Swaps in a nanobody against a Bacteroidales FHA domain-containing protein

The target is an FHA domain-containing protein from Bacteroidales: MKLLKIGSSSSSNIVLNSEFVSSHHAEILLLDSGEIILEDKNSTNGTFVGGKKITPNKEVTLNSAAF

The starting nanobody, numbered sequentially along its chain: QVQLQESGGGTVQPGGSLKLSCSAAPEPGFIIFAVGWFRQAPGQEREFVAGIDSFDGSTYYADSVKGRFTISRDNAMNAVYLQMNSVKAEDTAVYYCAAQVIQLGGPTTDGYDYWGQGTQVTVSS

This is the structural model for those sequences.
Amino acid sequence: MKLLKIGSSSSSNIVLNSEFVSSHHAEILLLDSGEIILEDKNSTNGTFVGGKKITPNKEVTLNSAAF
Amino acid sequence: QVQLQESGGGTVQPGGSLKLSCSAAPEPGFIIFAVGWFRQAPGQEREFVAGIDSFDGSTYYADSVKGRFTISRDNAMNAVYLQMNSVKAEDTAVYYCAAQVIQLGGPTTDGYDYWGQGTQVTVSS
């Protein structure tokens, strides 16, 4: 199980230099099962998967096998 | 936006081998979390071939290609490969790579999974 912080802050695990990315934008939790859990941390401009904005502060499971 | 480009297609004899490549170029604010290969023969629906997770490298294969095809990645080259061995006539198709992404901020896009333009594989005697 591994937590990745995503944002424009240099302290993030994944640093994205875009004017639309918040300093603490989102987090990804990588489960030992291979499941990917995404959470928007109440970002200014939102987090989108499949063209849809995910609900802030709510965990969303990404299904890479659903190709 | 994420730009995907396939290469390595061509003509191969039955039982032969071919390696396809998919290069990805995500713009800032996009994170690729999965890449897959699909194929479409004339008059048929596009079908899944193989996929790979961008974080832990877990792989997935259609039953029709298991044991013959291998998907792999090179994070340093930002590339994904499909090694096709023991090819059969039924493998003849246009092969596409596609990416699933997380978009962080910015103007809303349509949010499509991103697709390459395709590369032709022809298995012929």
């Amino acid at each position: 199980m591994k937590l990745l912080k995503i944002g424009s802050s240099s302290s993030s695990n994944i640093v994205l230099n875009s004017e639309f990315v918040s300093s603490h934008h989102a987090e990804i939790l990588l489960l030992d099962s291979g499941e990917i859990i995404l959470e928007d941390k109440n970002s200014t401009n939102g987090t989108f998967v499949g063209g849809k904005k995910i609900t802030p502060n709510k965990e969303v499971t990404l299904n890479s096998a659903a190709f | 936006q994420v730009q995907l480009q396939e290469s390595g297609g061509g003509t191969v004899q039955p039982g032969g081998s071919l390696k396809l490549s998919c290069s990805a170029a995500p713009e800032p604010g996009f994170i690729i979390f999965a890449v897959g290969w699909f194929r479409q023969a004339p008059g048929q629906e596009r079908e899944f071939v193989a996929g790979i997770d961008s974080f832990d490298g877990s792989t997935y294969y259609a039953d029709s290609v298991k044991g013959r095809f291998t998907i792999s990645r090179d994070n340093a080259m930002n590339a994904v490969y499909l090694q096709m061995n023991s090819v059969k006539a039924e493998d003849t198709a246009v092969y596409y790579c596609a990416a699933q992404v997380i978009q962080l901020g910015g103007p809303t896009t349509d949010g499509y999974d991103y697709w390459g333009q395709g590369t032709q594989v022809t298995v012929s005697s």

All structures and effects here come from computation, and none has been measured by experiment.

1. With T109A in the binder's CDR3, predicted binding improves. T109 only grazes target G51, whereas A109 rests against target F48. Binder Q103 also settles on F48, D110 gains a backbone hydrogen bond to G51, and I31 reaches target I14. The smaller side chain probably lets the loop lie closer. This mutant becomes the best design so far.

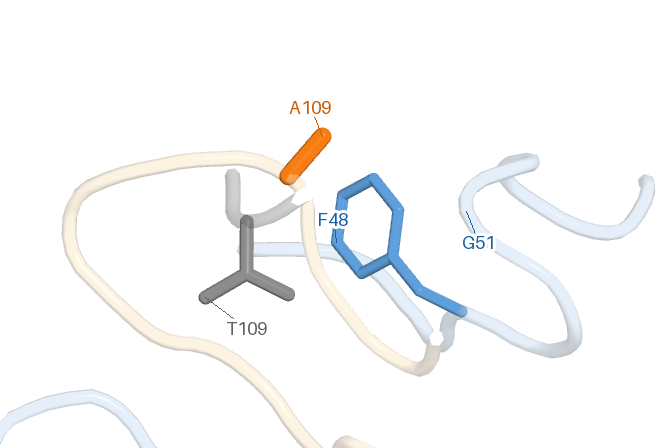
T109A near target F48 and G51, with the old side chain gray, the new one orange and target residues blue. Only one of the repeated predictions is pictured each time, with dashes for its possible hydrogen bonds; the text follows the consensus of the predictions, so the two can differ.

2. For F55L in CDR2, the computed verdict is unfavorable. F55 covers a hydrophobic patch of target strand residues, L4, I28, L30 and I36. Leucine loses L4, and binder D53 loses its hydrogen bond to target S64. Leucine seems too small to span the patch, and F55 stays.

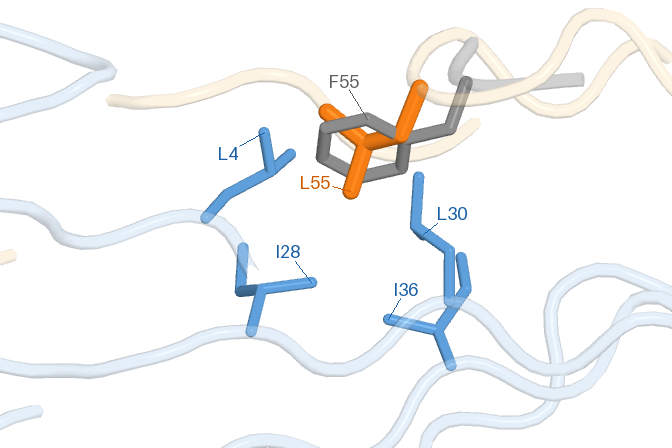
F55L with target L4, I28, L30 and I36.

3. With Q100M in CDR3, the binder is predicted to hold the target about as well as before. Both side chains lie against target F67, so making this one less polar adds no new contact. The swap is not kept.

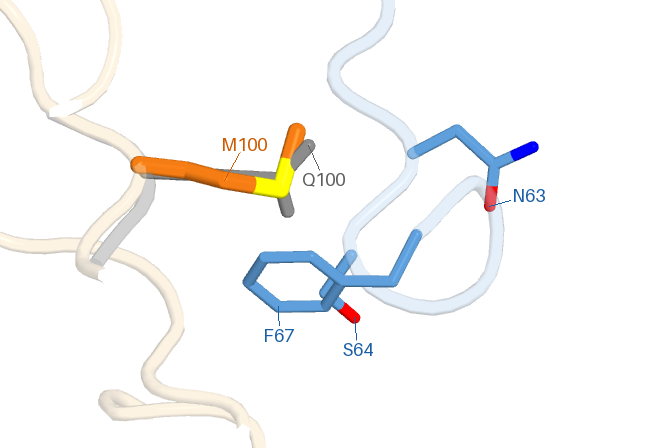
Q100M with target N63, S64 and F67.

4. Under the CDR3 pair A109S and Y112S, the modelled interaction is essentially unaffected. S109 gives up target F48, and S112 merely brushes target G50 where tyrosine covered G50 and G51. Binder D110 also loses its bond to G51, while L104 trades target I6 for T47. The thinner contacts do not explain the level result. Neither swap is carried forward.

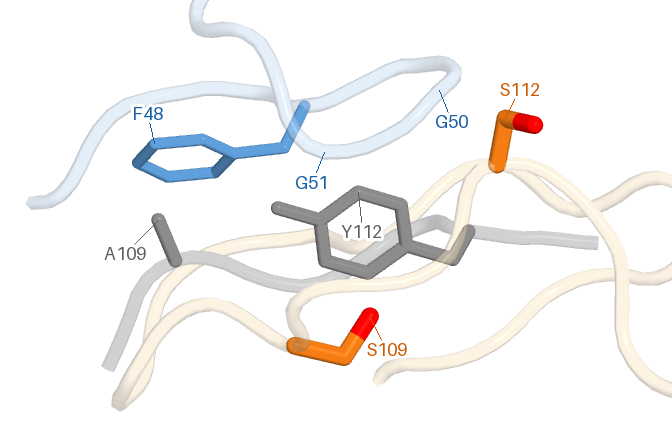
A109S and Y112S with target F48, G50 and G51.

5. If G106I is made in CDR3, the binder is expected to bind worse. Isoleucine presses on target F20 and N45, which glycine hardly reaches, but its neighbors pay. Binder P107 shifts from F20 to target F48, A109 loses F48, and L104 loses target I6. The added bulk appears to displace the loop, so G106 stays.

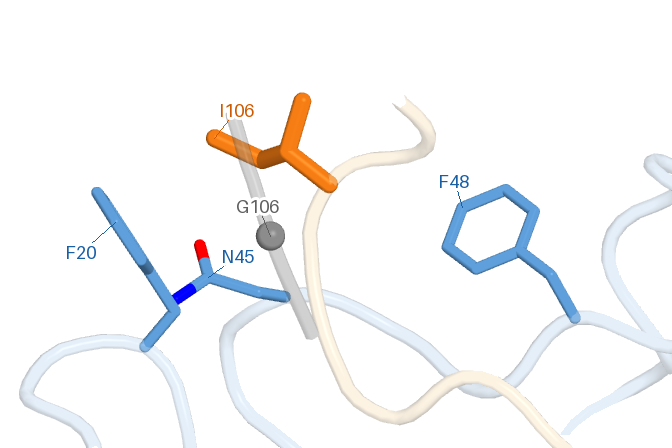
G106I with target F20, N45 and F48.

6. With A34P in CDR1, predicted binding worsens sharply. A34 nestles against target S64 and F67, while the proline mutant cannot be placed on the target with any certainty. Proline restricts the backbone and removes its amide hydrogen, which may distort this part of the nanobody. A34 is retained.

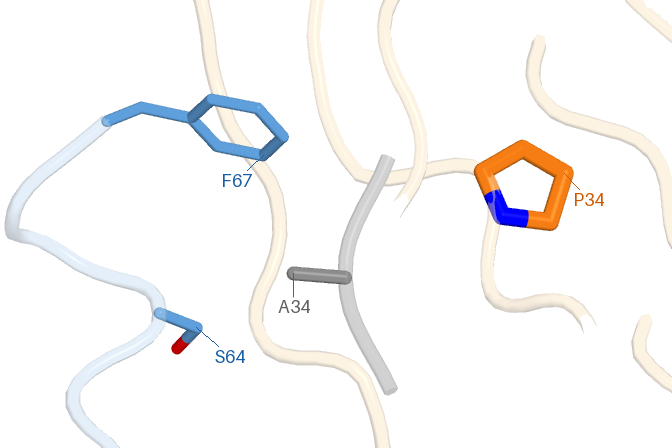
A34P, overlaid on the earlier design's pose, with target S64 and F67.

7. For G105Q with A109Y, both in CDR3, the computed verdict is strongly unfavorable. Q105 leans on target F20 but lacks glycine's backbone hydrogen bond to target G46. Y109 leaves target F48 and finds no lasting partner. Binder L104 gains a bond to target H25, but D110 and G111 lose their backbone bonds to target G51 and G50. Either large side chain could be prying the loop away, and both are dropped.

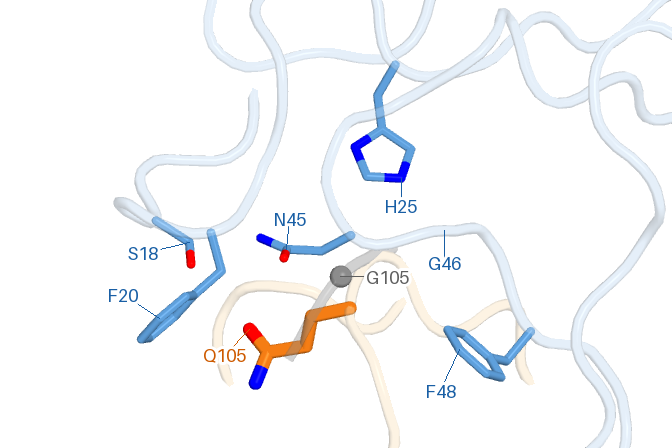
G105Q with target S18, F20, H25, N45, G46 and F48.

8. With Q100L and D110T in CDR3, the binder is predicted to bind less well. L100 keeps target F67 and adds S64, but T110 loses the backbone bond to target G51. Binder I31, Q103 and L104 also slip off target I14, F48 and I6, respectively. Since methionine at 100 was neutral, D110T is a reasonable suspect, though it is not tested alone. Neither swap is kept.

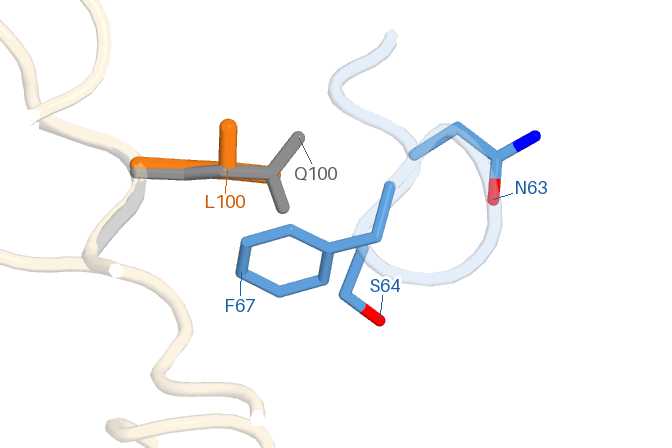
Q100L with target N63, S64 and F67.

9. Under L104K in CDR3, the modelled interaction is heavily disfavored. L104 sits against target I6, L16 and H25, and with lysine no reliable binding arrangement emerges. Burying a charge in this largely nonpolar site would be costly, which is the likely reason. The swap is discarded.

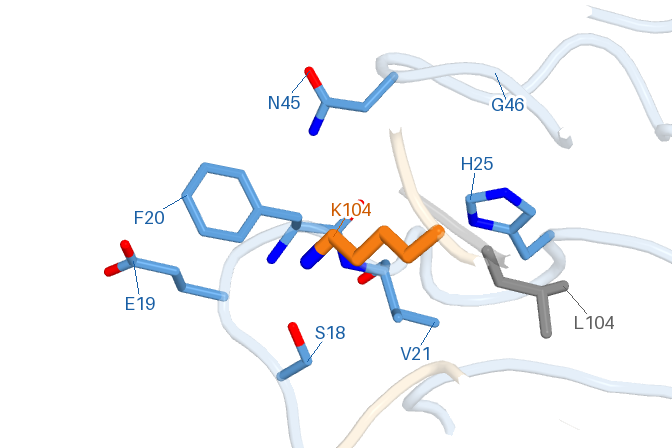
L104K, overlaid on the earlier design's pose, with target S18, E19, F20, V21, H25, N45 and G46.

10. If Q100R is made in CDR3, the binder is expected to bind better. Arginine keeps the contact with target F67 and adds a hydrogen bond to the backbone of target N63. Binder A98 also meets F67, and F33 meets target V49. A long side chain ending in hydrogen bond donors seems to supply what glutamine, methionine and leucine do not. This is now the best design so far.

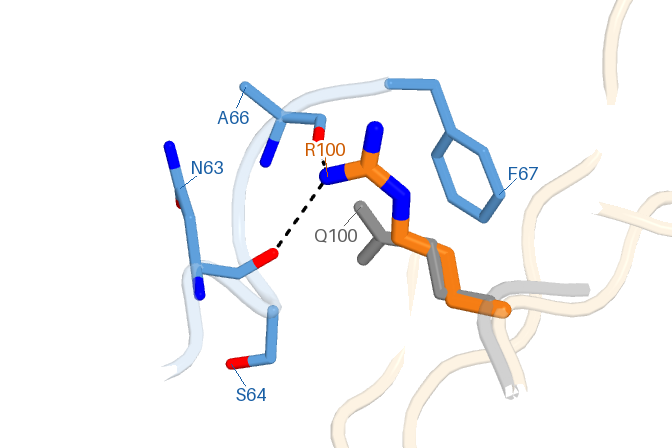
Q100R with target N63, S64, A66 and F67.

11. With F55Y in CDR2 and D113T in CDR3, predicted binding falls steeply. The ring at 55 trades target I36 for I14, and position 113 loses its faint touch on target F67. Binder I31, F33 and A98 come off target I14, V49 and F67, respectively. A hydroxyl may suit the hydrophobic patch poorly, but the two effects cannot be separated. Both swaps are dropped.

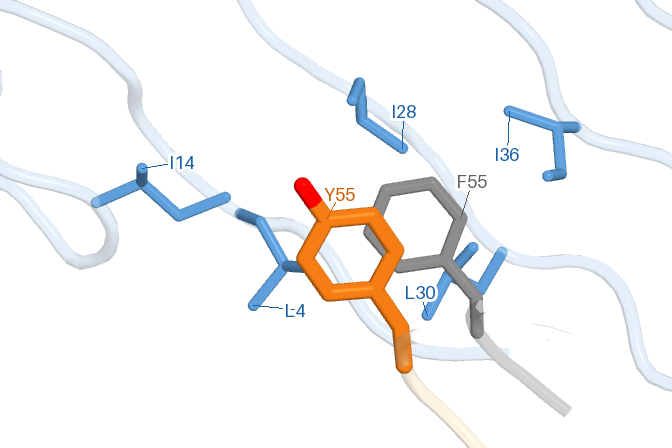
F55Y with target L4, I14, I28, L30 and I36.

12. For G29K in CDR1 with Y60L in CDR2, the computed verdict is very unfavorable. G29 skims target L16, S18 and V21, lysine skims only S18, and L60 still touches target A65. Farther away, binder I102 loses target V49 and D110 loses its bond to G51. The small local changes do not readily account for so large a drop. Neither swap is kept.

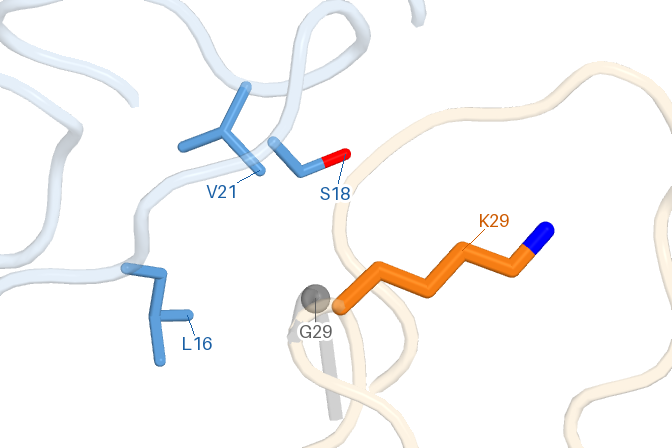
G29K with target L16, S18 and V21.

13. With D56N in CDR2 and L104F in CDR3, the binder is predicted to bind more tightly. N56 hydrogen bonds to the backbone of target G34, which aspartate scarcely reaches; the amide can donate a hydrogen where a carboxylate cannot. F104 keeps target L16, H25 and T47 and adds I6, A26 and L38, apparently filling the site more fully. Binder G105 gains a bond to H25, while F33 loses target V49. Either swap or both may be responsible, and together they give the new best design so far.

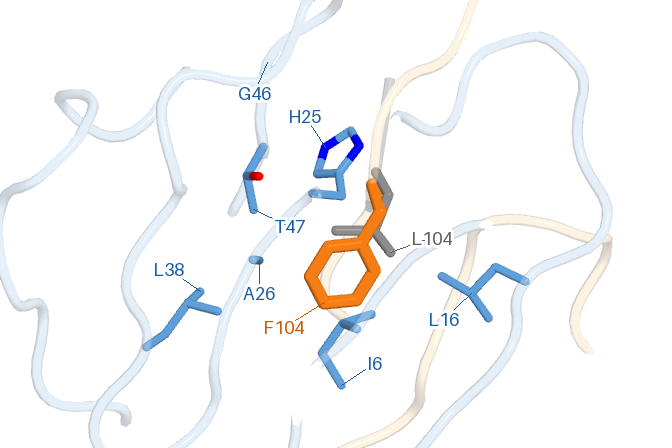
L104F with target I6, L16, H25, A26, L38, G46 and T47.

14. Under G36R in CDR1 and G105A in CDR3, the modelled interaction is strongly disfavored. R36 adds hydrogen bonds to target S64 and lies on F67, but binder D53, F55 and Y60 lose packing against target S64, L4 and A65. A105 touches target F20 and forfeits glycine's bonds to G46 and H25, although binder F104 takes up one to H25. As with G105Q, a side chain at 105 coincides with losing the G46 bond, but arginine may also crowd its neighbors. Both glycines stay.

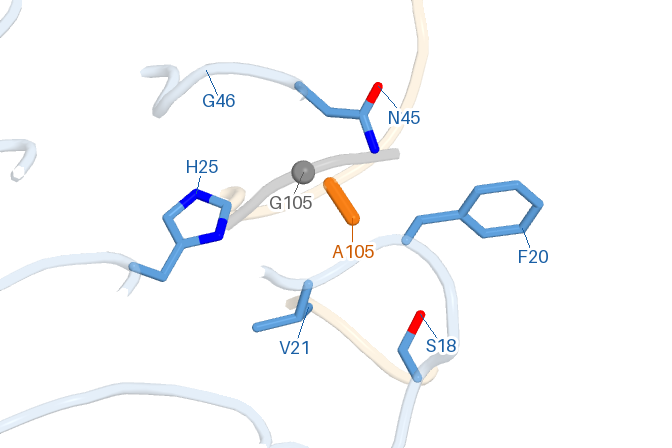
G105A with target S18, F20, V21, H25, N45 and G46.

15. If Y112P is made in CDR3, the binder is expected to bind worse. Proline keeps target G50 but loses G51, and the backbone bonds of binder G105, D110 and G111 to target H25, G51 and G50 disappear. Serine was tolerated here in a double mutant, so proline's backbone constraint is a likelier cause than the missing ring. Y112 stays.

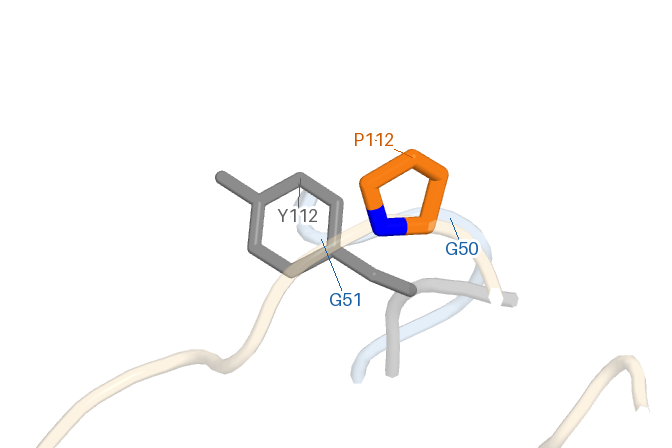
Y112P with target G50 and G51.

16. With Y60P in CDR2, predicted binding holds about steady. Tyrosine touches target A65 and proline makes no consistent contact, suggesting that this contact matters little. That also casts suspicion on G29K in mutant 12, without settling the question. The swap is not kept.

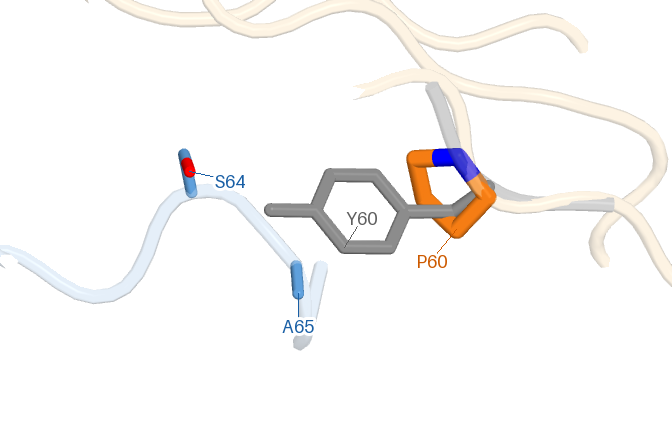
Y60P with target S64 and A65.

The best design overall is mutant 13, carrying D56N, Q100R, L104F and T109A. Its interface is modelled with confidence, and it is predicted to bind far better than the start: QVQLQESGGGTVQPGGSLKLSCSAAPEPGFIIFAVGWFRQAPGQEREFVAGIDSFNGSTYYADSVKGRFTISRDNAMNAVYLQMNSVKAEDTAVYYCAARVIQFGGPTADGYDYWGQGTQVTVSS

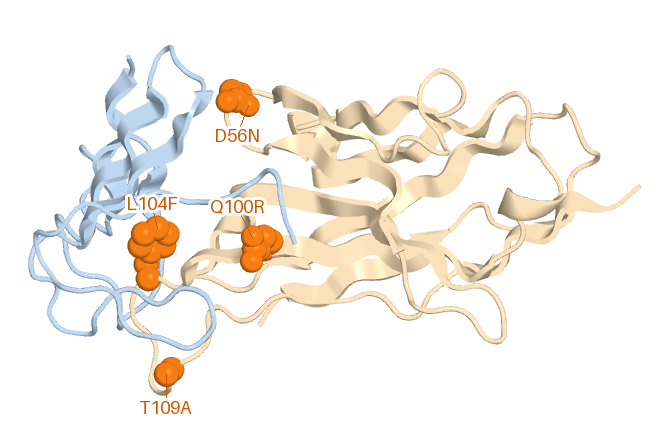
The whole final complex, with the target pale blue, the binder pale orange and side chains that differ from the start as orange spheres.

Against this target, the predictions favor large hydrophobic side chains at two sites: binder F55 across target L4, I28, L30 and I36, and binder F104 among target I6, L16, H25, A26, L38 and T47. They also favor hydrogen bond donors that reach the target backbone, with R100 at N63 and N56 at G34, although N56 and F104 are supported only as a pair. Small residues suit the close approaches: binder A34 by target S64 and F67, A109 by target F48, and glycines at 105 and 106.

The models further favor preserving the CDR3 backbone bonds from binder Q103, G105, D110 and G111 to target F48, G46, G51 and G50. They argue against lysine at 104, leucine at 55, bulk at 106 and proline at 34 or 112. On the weaker evidence of double mutants, they also discourage tyrosine at 55, lysine at 29 and any side chain at 105.